# Fitting a nanobody to a charged helix and its trailing loop

How can a binder grip a surface where charged side chains, which favor water, lie among small and hydrophobic ones? Covering a charge is costly unless a polar partner replaces the water, while nonpolar patches call for a close fit. That is the problem posed by this site, a helical face and C-terminal loop of a DNA-binding protein from Actinomycetes.

Target sequence: MTEDRAAVPPSDLTPRIGKVATRELAHHGYTRYEDLTRATAKELLAIHGVGPTSIRILGEELAERGSGFREG

Starting nanobody: QVQLVETGGGLVQPGGSLRLSCTASGFTLSEASNTWYRQAPGKQRELVAVITRRNGRTNYTDSVRGRFTISRDNTKNMVYLQMNSLKPEDTAVYYCNVAWSESWGQGTQVTVSS

The predicted pose of the binder on its target:
């Protein structure tokens, strides 16, 4: 079994989403807030370990930065 | 589930103004950051304006900065988009939302005819 999930890239996302959501998002290429503007909330919710609470937290963080998910 | 209704669209001449309104049922809009997006024919929905939760800071996409103003009236549970100096490029269906919702209303059509 490979360990391709053992090397998690550094993430700028708030730790308030928890370690699982942070790791799963990083594995799918989402480590910076600008990365999130290229994804819809629906696409992110489809990632295992990323739930409605994580999306609410990230959506508000994007709004604080004057931004939002792709197509909301 | 957040249910949002957009109103105030219409046909306007270039240089004109419109005020869009956003209402919600069963949700207090000031408990979330609020957004306006727009979708022009054949294009993806794009962010237009943001107003942050509680402190009310605002931000805008470059093409509308200085012409559009997002605001909130907490006593009426309403969010607005004041659109001034309208251009044909602003023609789109406009949608309001909260920053984390994946559900969209029907939107309100704005048509700026040259």
């Amino acid at each position: 079994m490979t360990e391709d999930r053992a090397a998690v890239p550094p993430s700028d996302l708030t730790p308030r989403i928890g370690k699982v959501a942070t790791r799963e998002l990083a594995h799918h290429g989402y480590t910076r807030y600008e990365d999130l503007t290229r994804a819809t909330a629906k696409e992110l919710l489809a990632i295992h370990g990323v739930g409605p609470t994580s999306i609410r937290i990230l959506g508000e963080e994007l709004a604080e930065r004057g931004s939002g998910f792709r197509e909301g | 589930q957040v249910q949002l209704v957009e109103t105030g669209g219409g046909l306007v001449q270039p240089g004109g103004s419109l005020r869009l309104s956003c209402t919600a049922s069963g949700f207090t809009l000031s408990e979330a950051s609020n957004t306006w997006y727009r979708q022009a024919p054949g294009k993806q929905r794009e962010l237009v304006a943001v107003i942050t939760r509680r402190n009310g800071r605002t931000n805008y996409t470059d093409s509308v900065r200085g012409r559009f103003t997002i605001s909130r009236d907490n006593t009426k549970n309403m969010v607005y988009l004041q659109m001034n100096s309208l251009k044909p490029e602003d023609t789109a269906v406009y949608y309001c939302n909260v920053a984390w919702s994946e559900s969209w209303g029907q939107g309100t059509q704005v048509t700026v005819s040259s």

Structures and outcomes alike come from a model's assessment of the interface, and none is measured. Numbering is sequential along each chain rather than following an antibody scheme. All substitutions are in the nanobody, and each variant is compared with the running best, initially the starting design.

## 1. R53K

Problem: Arg53 in CDR2 only brushes the target's Glu60. What does lysine do in its place?

Solution: Predicted affinity is higher, and R53K joins the running best. Lysine keeps the positive charge and the same faint contact, so the contacts do not explain the gain.

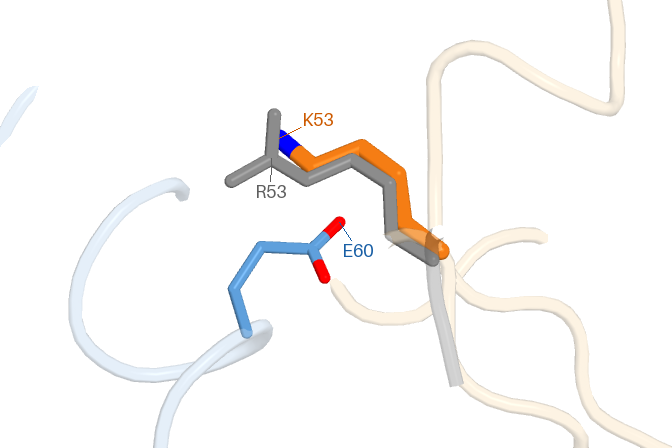
R53K beside target Glu60, with the old side chain gray, the new one orange and target residues blue. Throughout, dashed lines are the polar contacts of just the one model drawn; the description keeps to bonds found in a majority of the models.

## 2. K53Y and R54N

Problem: In CDR2, Lys53 grazes target Glu60 and Arg54 grazes target Glu64. How do tyrosine and asparagine compare?

Solution: The variant ranks far lower, and the model cannot place it reliably. Removing two positive charges near glutamates may weaken the attraction, though neither substitution can be singled out.

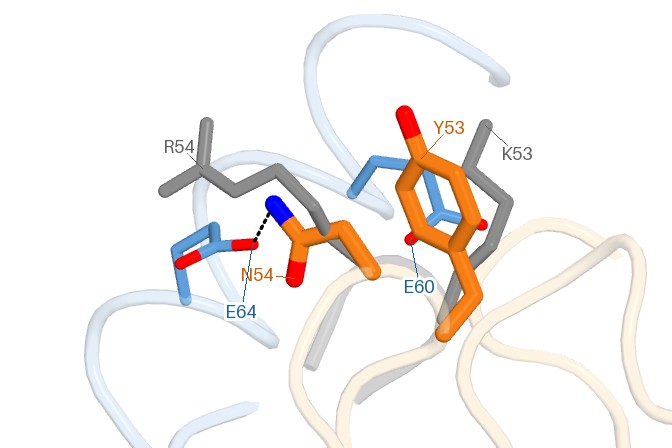
K53Y and R54N with target Glu60 and Glu64.

## 3. A99F and W100L

Problem: In CDR3, Ala99 rests against target Gly59. Trp100 lies on target Ile55, Arg56 and Glu60 and hydrogen-bonds to that glutamate. What follows from phenylalanine at 99 and leucine at 100?

Solution: By the model, binding is much less likely, and no dependable arrangement emerges. Phenylalanine may crowd the helix, while leucine offers less surface than tryptophan and no side-chain hydrogen bond.

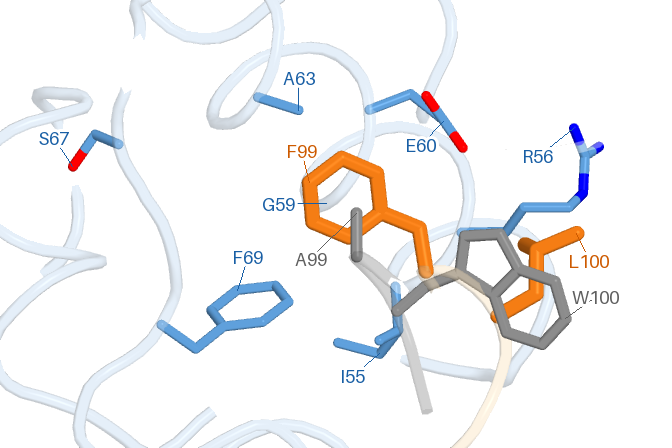
A99F and W100L, overlaid on the earlier pose, near target Ile55, Arg56, Gly59 and Glu60.

## 4. R54K and A99T

Problem: Arg54 skims target Glu64, and Ala99 sits on target Gly59. What happens with lysine and threonine?

Solution: This variant ranks lower. Lys54 still skims Glu64, while Thr99 touches target Gly59 and Ala63 and hydrogen-bonds to Glu60. The added contacts do not account for the drop, which could come from either substitution.

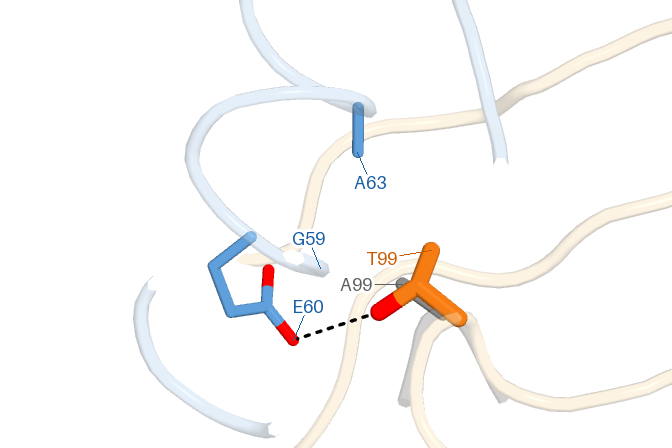
A99T with target Gly59, Glu60 and Ala63.

## 5. A32G and A99S

Problem: Ala32 in CDR1 lightly touches target Glu60, and Ala99 meets target Gly59. How do glycine and serine fare?

Solution: Predicted affinity is much lower. Gly32 has no consistent target contact, and Ser99 only grazes target Gly59, Glu60, Ala63 and Phe69. A more flexible CDR1 or a polar group in a snug spot could be responsible.

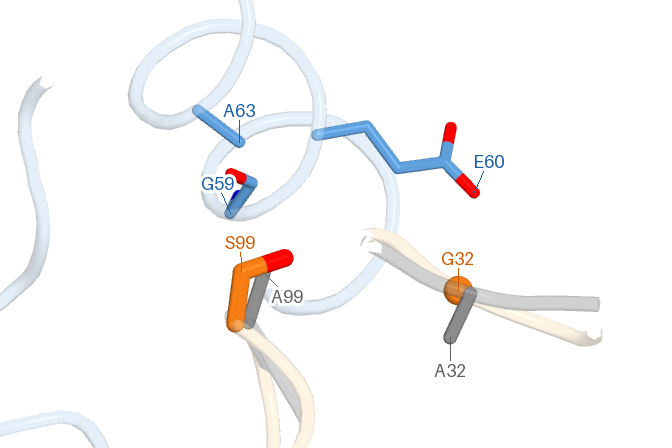
A32G and A99S near target Gly59, Glu60 and Ala63.

## 6. T52G

Problem: Thr52 in CDR2 leans on target Glu64. What is the effect of removing its side chain?

Solution: The design falls far down the ranking. Gly52 hardly reaches Glu64, and the nanobody's Arg57 loses both its salt bridge to that residue and its hydrogen bond to the Glu64 backbone. The nanobody's Val50 gains contact with target Gly66, evidently too little to compensate. Threonine probably helps hold CDR2 where Arg57 can engage.

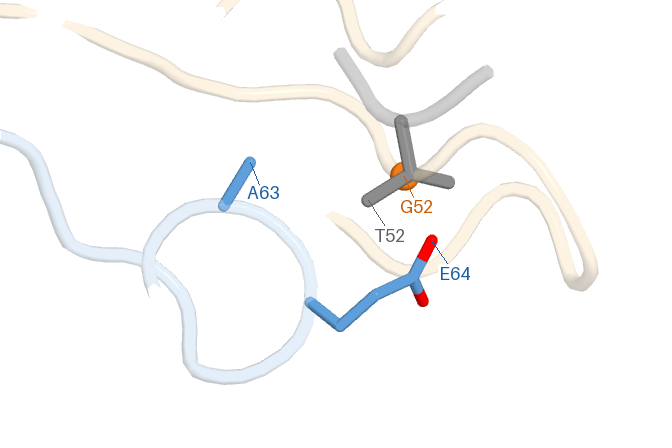
T52G with target Ala63 and Glu64.

## 7. S33K and A99G

Problem: Ser33 in CDR1 hydrogen-bonds to target Glu60 through both backbone and side chain, and Ala99 contacts target Gly59. What do lysine and glycine bring?

Solution: The model finds this variant far less likely to bind and leaves its placement uncertain. Lysine complements the glutamate's charge but may be too long for serine's spot. Glycine also removes a methyl contact, so the cause is unresolved.

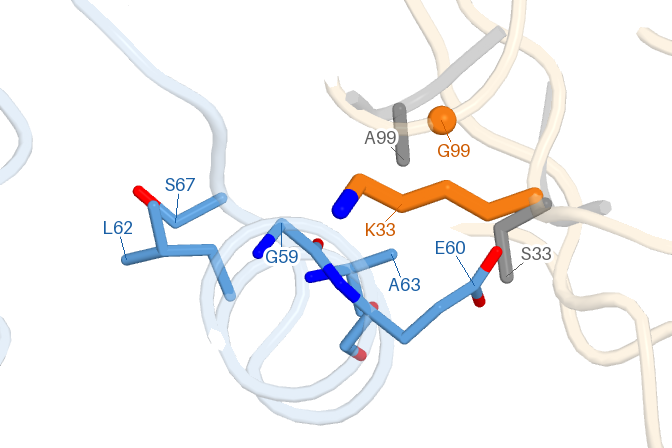
S33K and A99G, overlaid on the earlier pose, near target Gly59, Glu60 and Ala63.

## 8. A32H and W100D

Problem: Ala32 brushes target Glu60, while Trp100 covers target Ile55, Arg56 and Glu60. How does the design respond to histidine and aspartate?

Solution: Predicted affinity is far lower, with no trustworthy model of the complex. Aspartate gives up the broad ring and brings negative charge near Glu60, a plausible cause, although histidine may contribute.

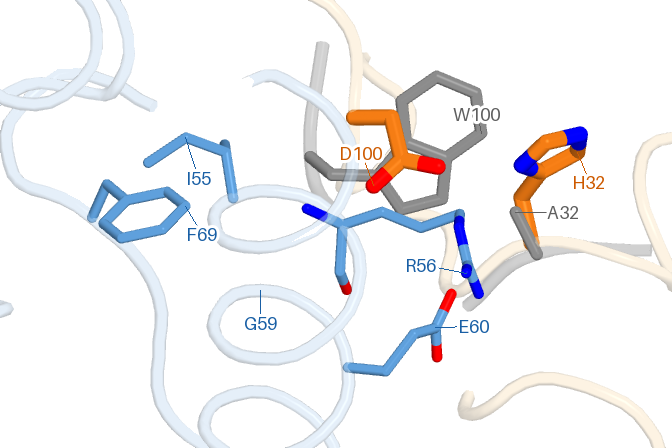
A32H and W100D, overlaid on the earlier pose, near target Ile55, Arg56 and Glu60.

## 9. W100F

Problem: Trp100 combines contact across target Ile55, Arg56 and Glu60 with a hydrogen bond to Glu60. What changes with phenylalanine?

Solution: The variant ranks much lower and has no well-defined binding position. Because this substitution stands alone, it shows that an aromatic ring is not enough in the model. Tryptophan's larger surface, its ring NH or both seem to matter, consistent with the leucine and aspartate variants.

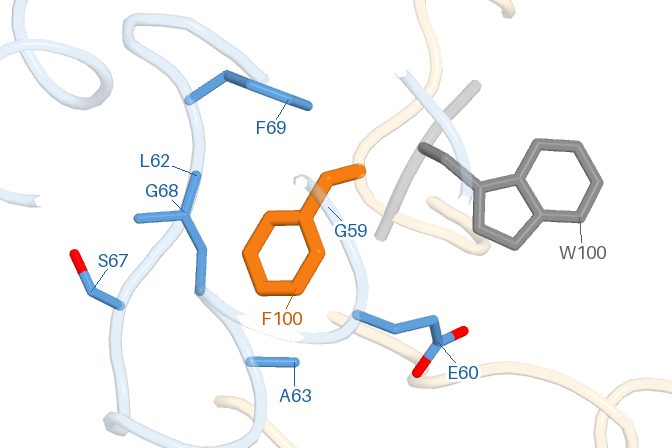
W100F, overlaid on the earlier pose, near target Gly59, Glu60 and Phe69.

## 10. V50I and A99S

Problem: Val50 in CDR2 sits against target Ala63, and Ala99 against target Gly59. What comes of isoleucine and serine?

Solution: Binding becomes much less likely, by the model. Ile50 reaches target Ala63, Gly66 and Ser67, and Ser99 keeps the Gly59 contact while hydrogen-bonding to Glu60. However, the nanobody's Asn59 loses its hydrogen bond to the Gly66 backbone. Isoleucine's extra bulk may shift that loop, but serine at 99 also appears in variant 5 and could share the responsibility.

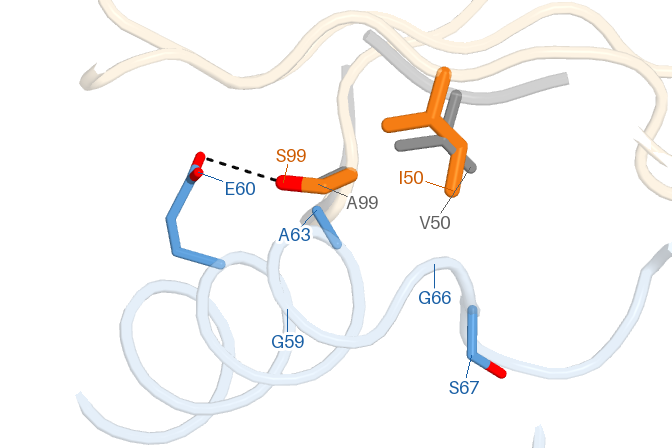
V50I and A99S with target Gly59, Glu60, Ala63, Gly66 and Ser67.

## 11. V50G and R54T

Problem: Val50 contacts target Ala63, and Arg54 just reaches target Glu64. Where do glycine and threonine leave the design?

Solution: It ranks far lower, and the model settles on no convincing complex. Glycine would leave a gap over Ala63, and threonine removes a positive charge near Glu64. Either could contribute.

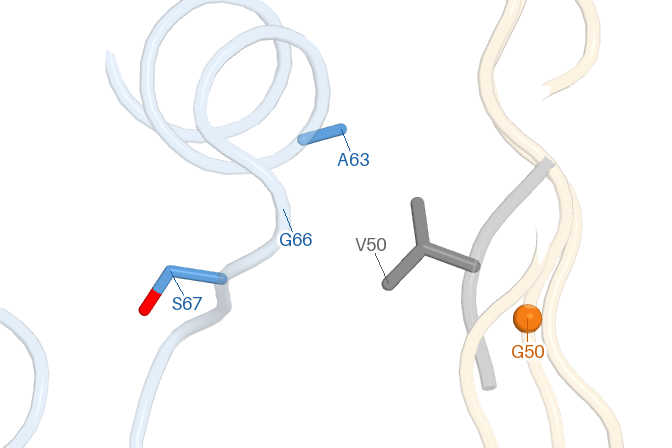
V50G with target Ala63, Gly66 and Ser67.

## 12. A32K and T52D

Problem: Ala32 lies at the edge of target Glu60, and Thr52 rests on target Glu64. What results from lysine and aspartate?

Solution: Predicted affinity drops sharply, and the nanobody's position is uncertain. Aspartate may repel Glu64 and, like glycine, fail to provide threonine's support. The part played by Lys32 cannot be separated out.

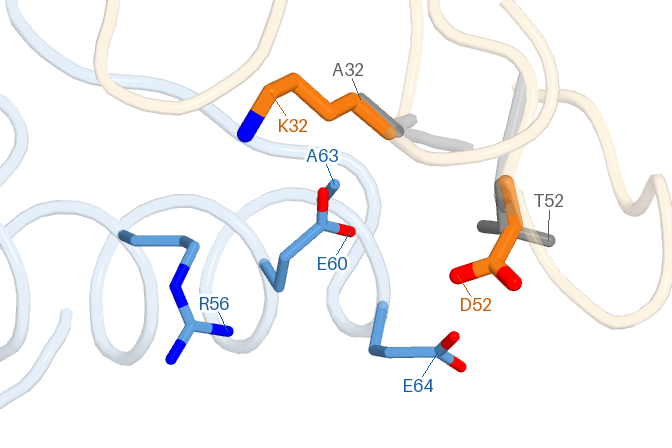
A32K and T52D, overlaid on the earlier pose, near target Arg56, Glu60 and Glu64.

## 13. S33R

Problem: Ser33 makes backbone and side-chain hydrogen bonds to target Glu60. How does arginine perform here?

Solution: The variant is far less likely to bind, by the model, which offers no reliable placement. Opposite charge is not sufficient. The close approach to Glu60 probably leaves no room for a long side chain.

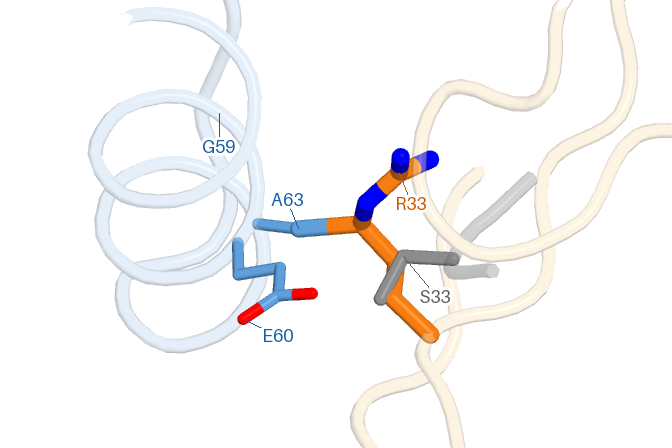
S33R with target Gly59, Glu60 and Ala63.

## 14. A32G and S33N

Problem: Ala32 grazes target Glu60, and Ser33 hydrogen-bonds to it. What happens with glycine and asparagine?

Solution: The pair ranks much lower, without a credible bound arrangement. Asparagine can form hydrogen bonds, but even its modest extra size may spoil serine's geometry. Glycine at 32, also present in variant 5, clouds that reading.

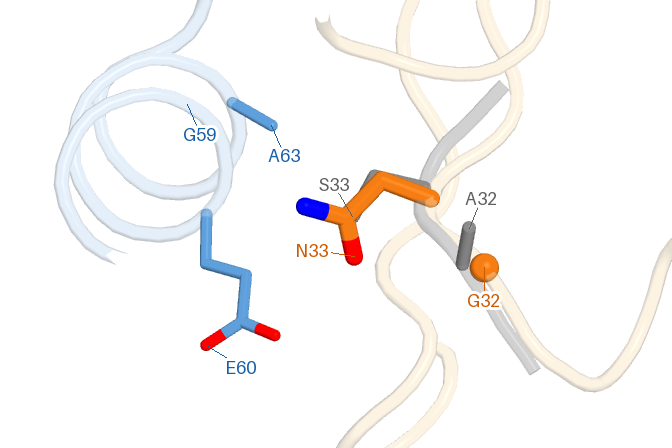
A32G and S33N near target Gly59, Glu60 and Ala63.

## 15. N55R and E102I

Problem: The nanobody's Asn55 in CDR2 has no persistent target contact, and its Glu102 in CDR3 skims target Ala41, Lys42 and Leu45. What do arginine and isoleucine do?

Solution: Predicted affinity is higher, and both substitutions join R53K in the running best. Ile102 nestles against target Ala41 and Leu45, and the nanobody's Lys53 now rests on target Glu60. Arg55 still makes no lasting contact. Isoleucine likely suits the nonpolar patch better than glutamate, while arginine may add attraction to the nearby acidic helix. Neither is tested alone.

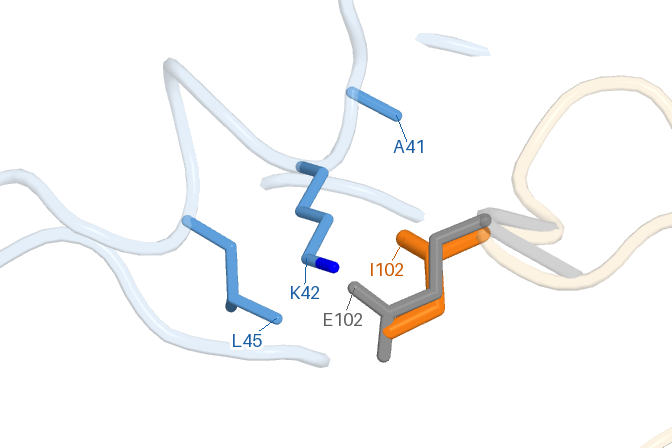
E102I with target Ala41, Lys42 and Leu45.

## 16. S33R

Problem: Ser33 keeps its hydrogen bonds to target Glu60 in the updated running best. What does arginine do in this background?

Solution: The variant ranks far lower, again with no dependable placement. As with every larger residue tried at 33, crowding and the loss of serine's close hydrogen bonding are plausible reasons.

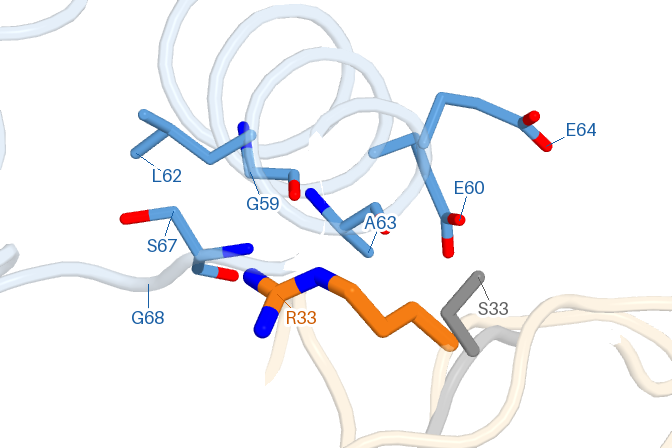
S33R, overlaid on the earlier pose, near target Gly59, Glu60, Ala63 and Glu64.

## What this target wants from a binder

The overall best is variant 15, carrying R53K, N55R and E102I. It ranks far higher than the start, although its predicted interface is only moderately confident.

Final nanobody: QVQLVETGGGLVQPGGSLRLSCTASGFTLSEASNTWYRQAPGKQRELVAVITKRRGRTNYTDSVRGRFTISRDNTKNMVYLQMNSLKPEDTAVYYCNVAWSISWGQGTQVTVSS

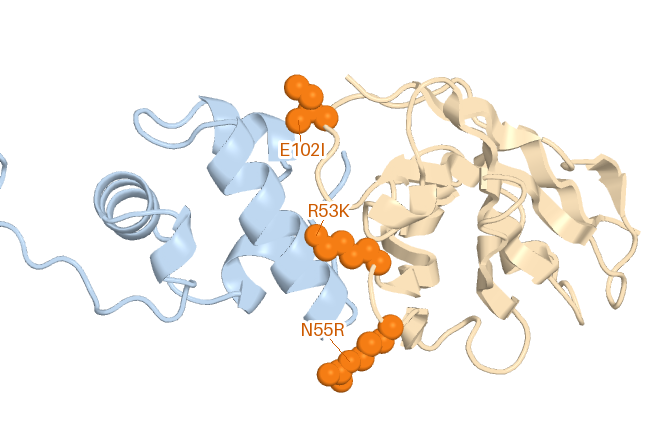
The final complex, with the target pale blue, the nanobody pale orange and side chains that differ from the start as orange spheres.

The predictions favor a close fit around target Glu60, with a small hydrogen-bonding serine at nanobody position 33 and tryptophan at 100, whose ring also covers target Ile55 and Arg56. At target Glu64, they favor Thr52 supporting the Arg57 salt bridge. Lysine is preferred to arginine at 53, and hydrophobic Ile102 appears to suit target Ala41 and Leu45. Compact Ala99 and Val50 face target Gly59 and Ala63, though the evidence for keeping them comes only from paired substitutions.

The target's trailing loop is held by the nanobody's Asn59 and by framework residues Tyr37, Gln44, Arg45, Leu47 and Trp104, largely through hydrogen bonds and close contact. None of these is varied.

The predictions argue against enlarging Ser33, replacing Trp100 or stripping Thr52 of its side chain and, less firmly, against bringing acidic groups near the target's glutamates. An extra contact or a complementary charge does not by itself improve predicted binding.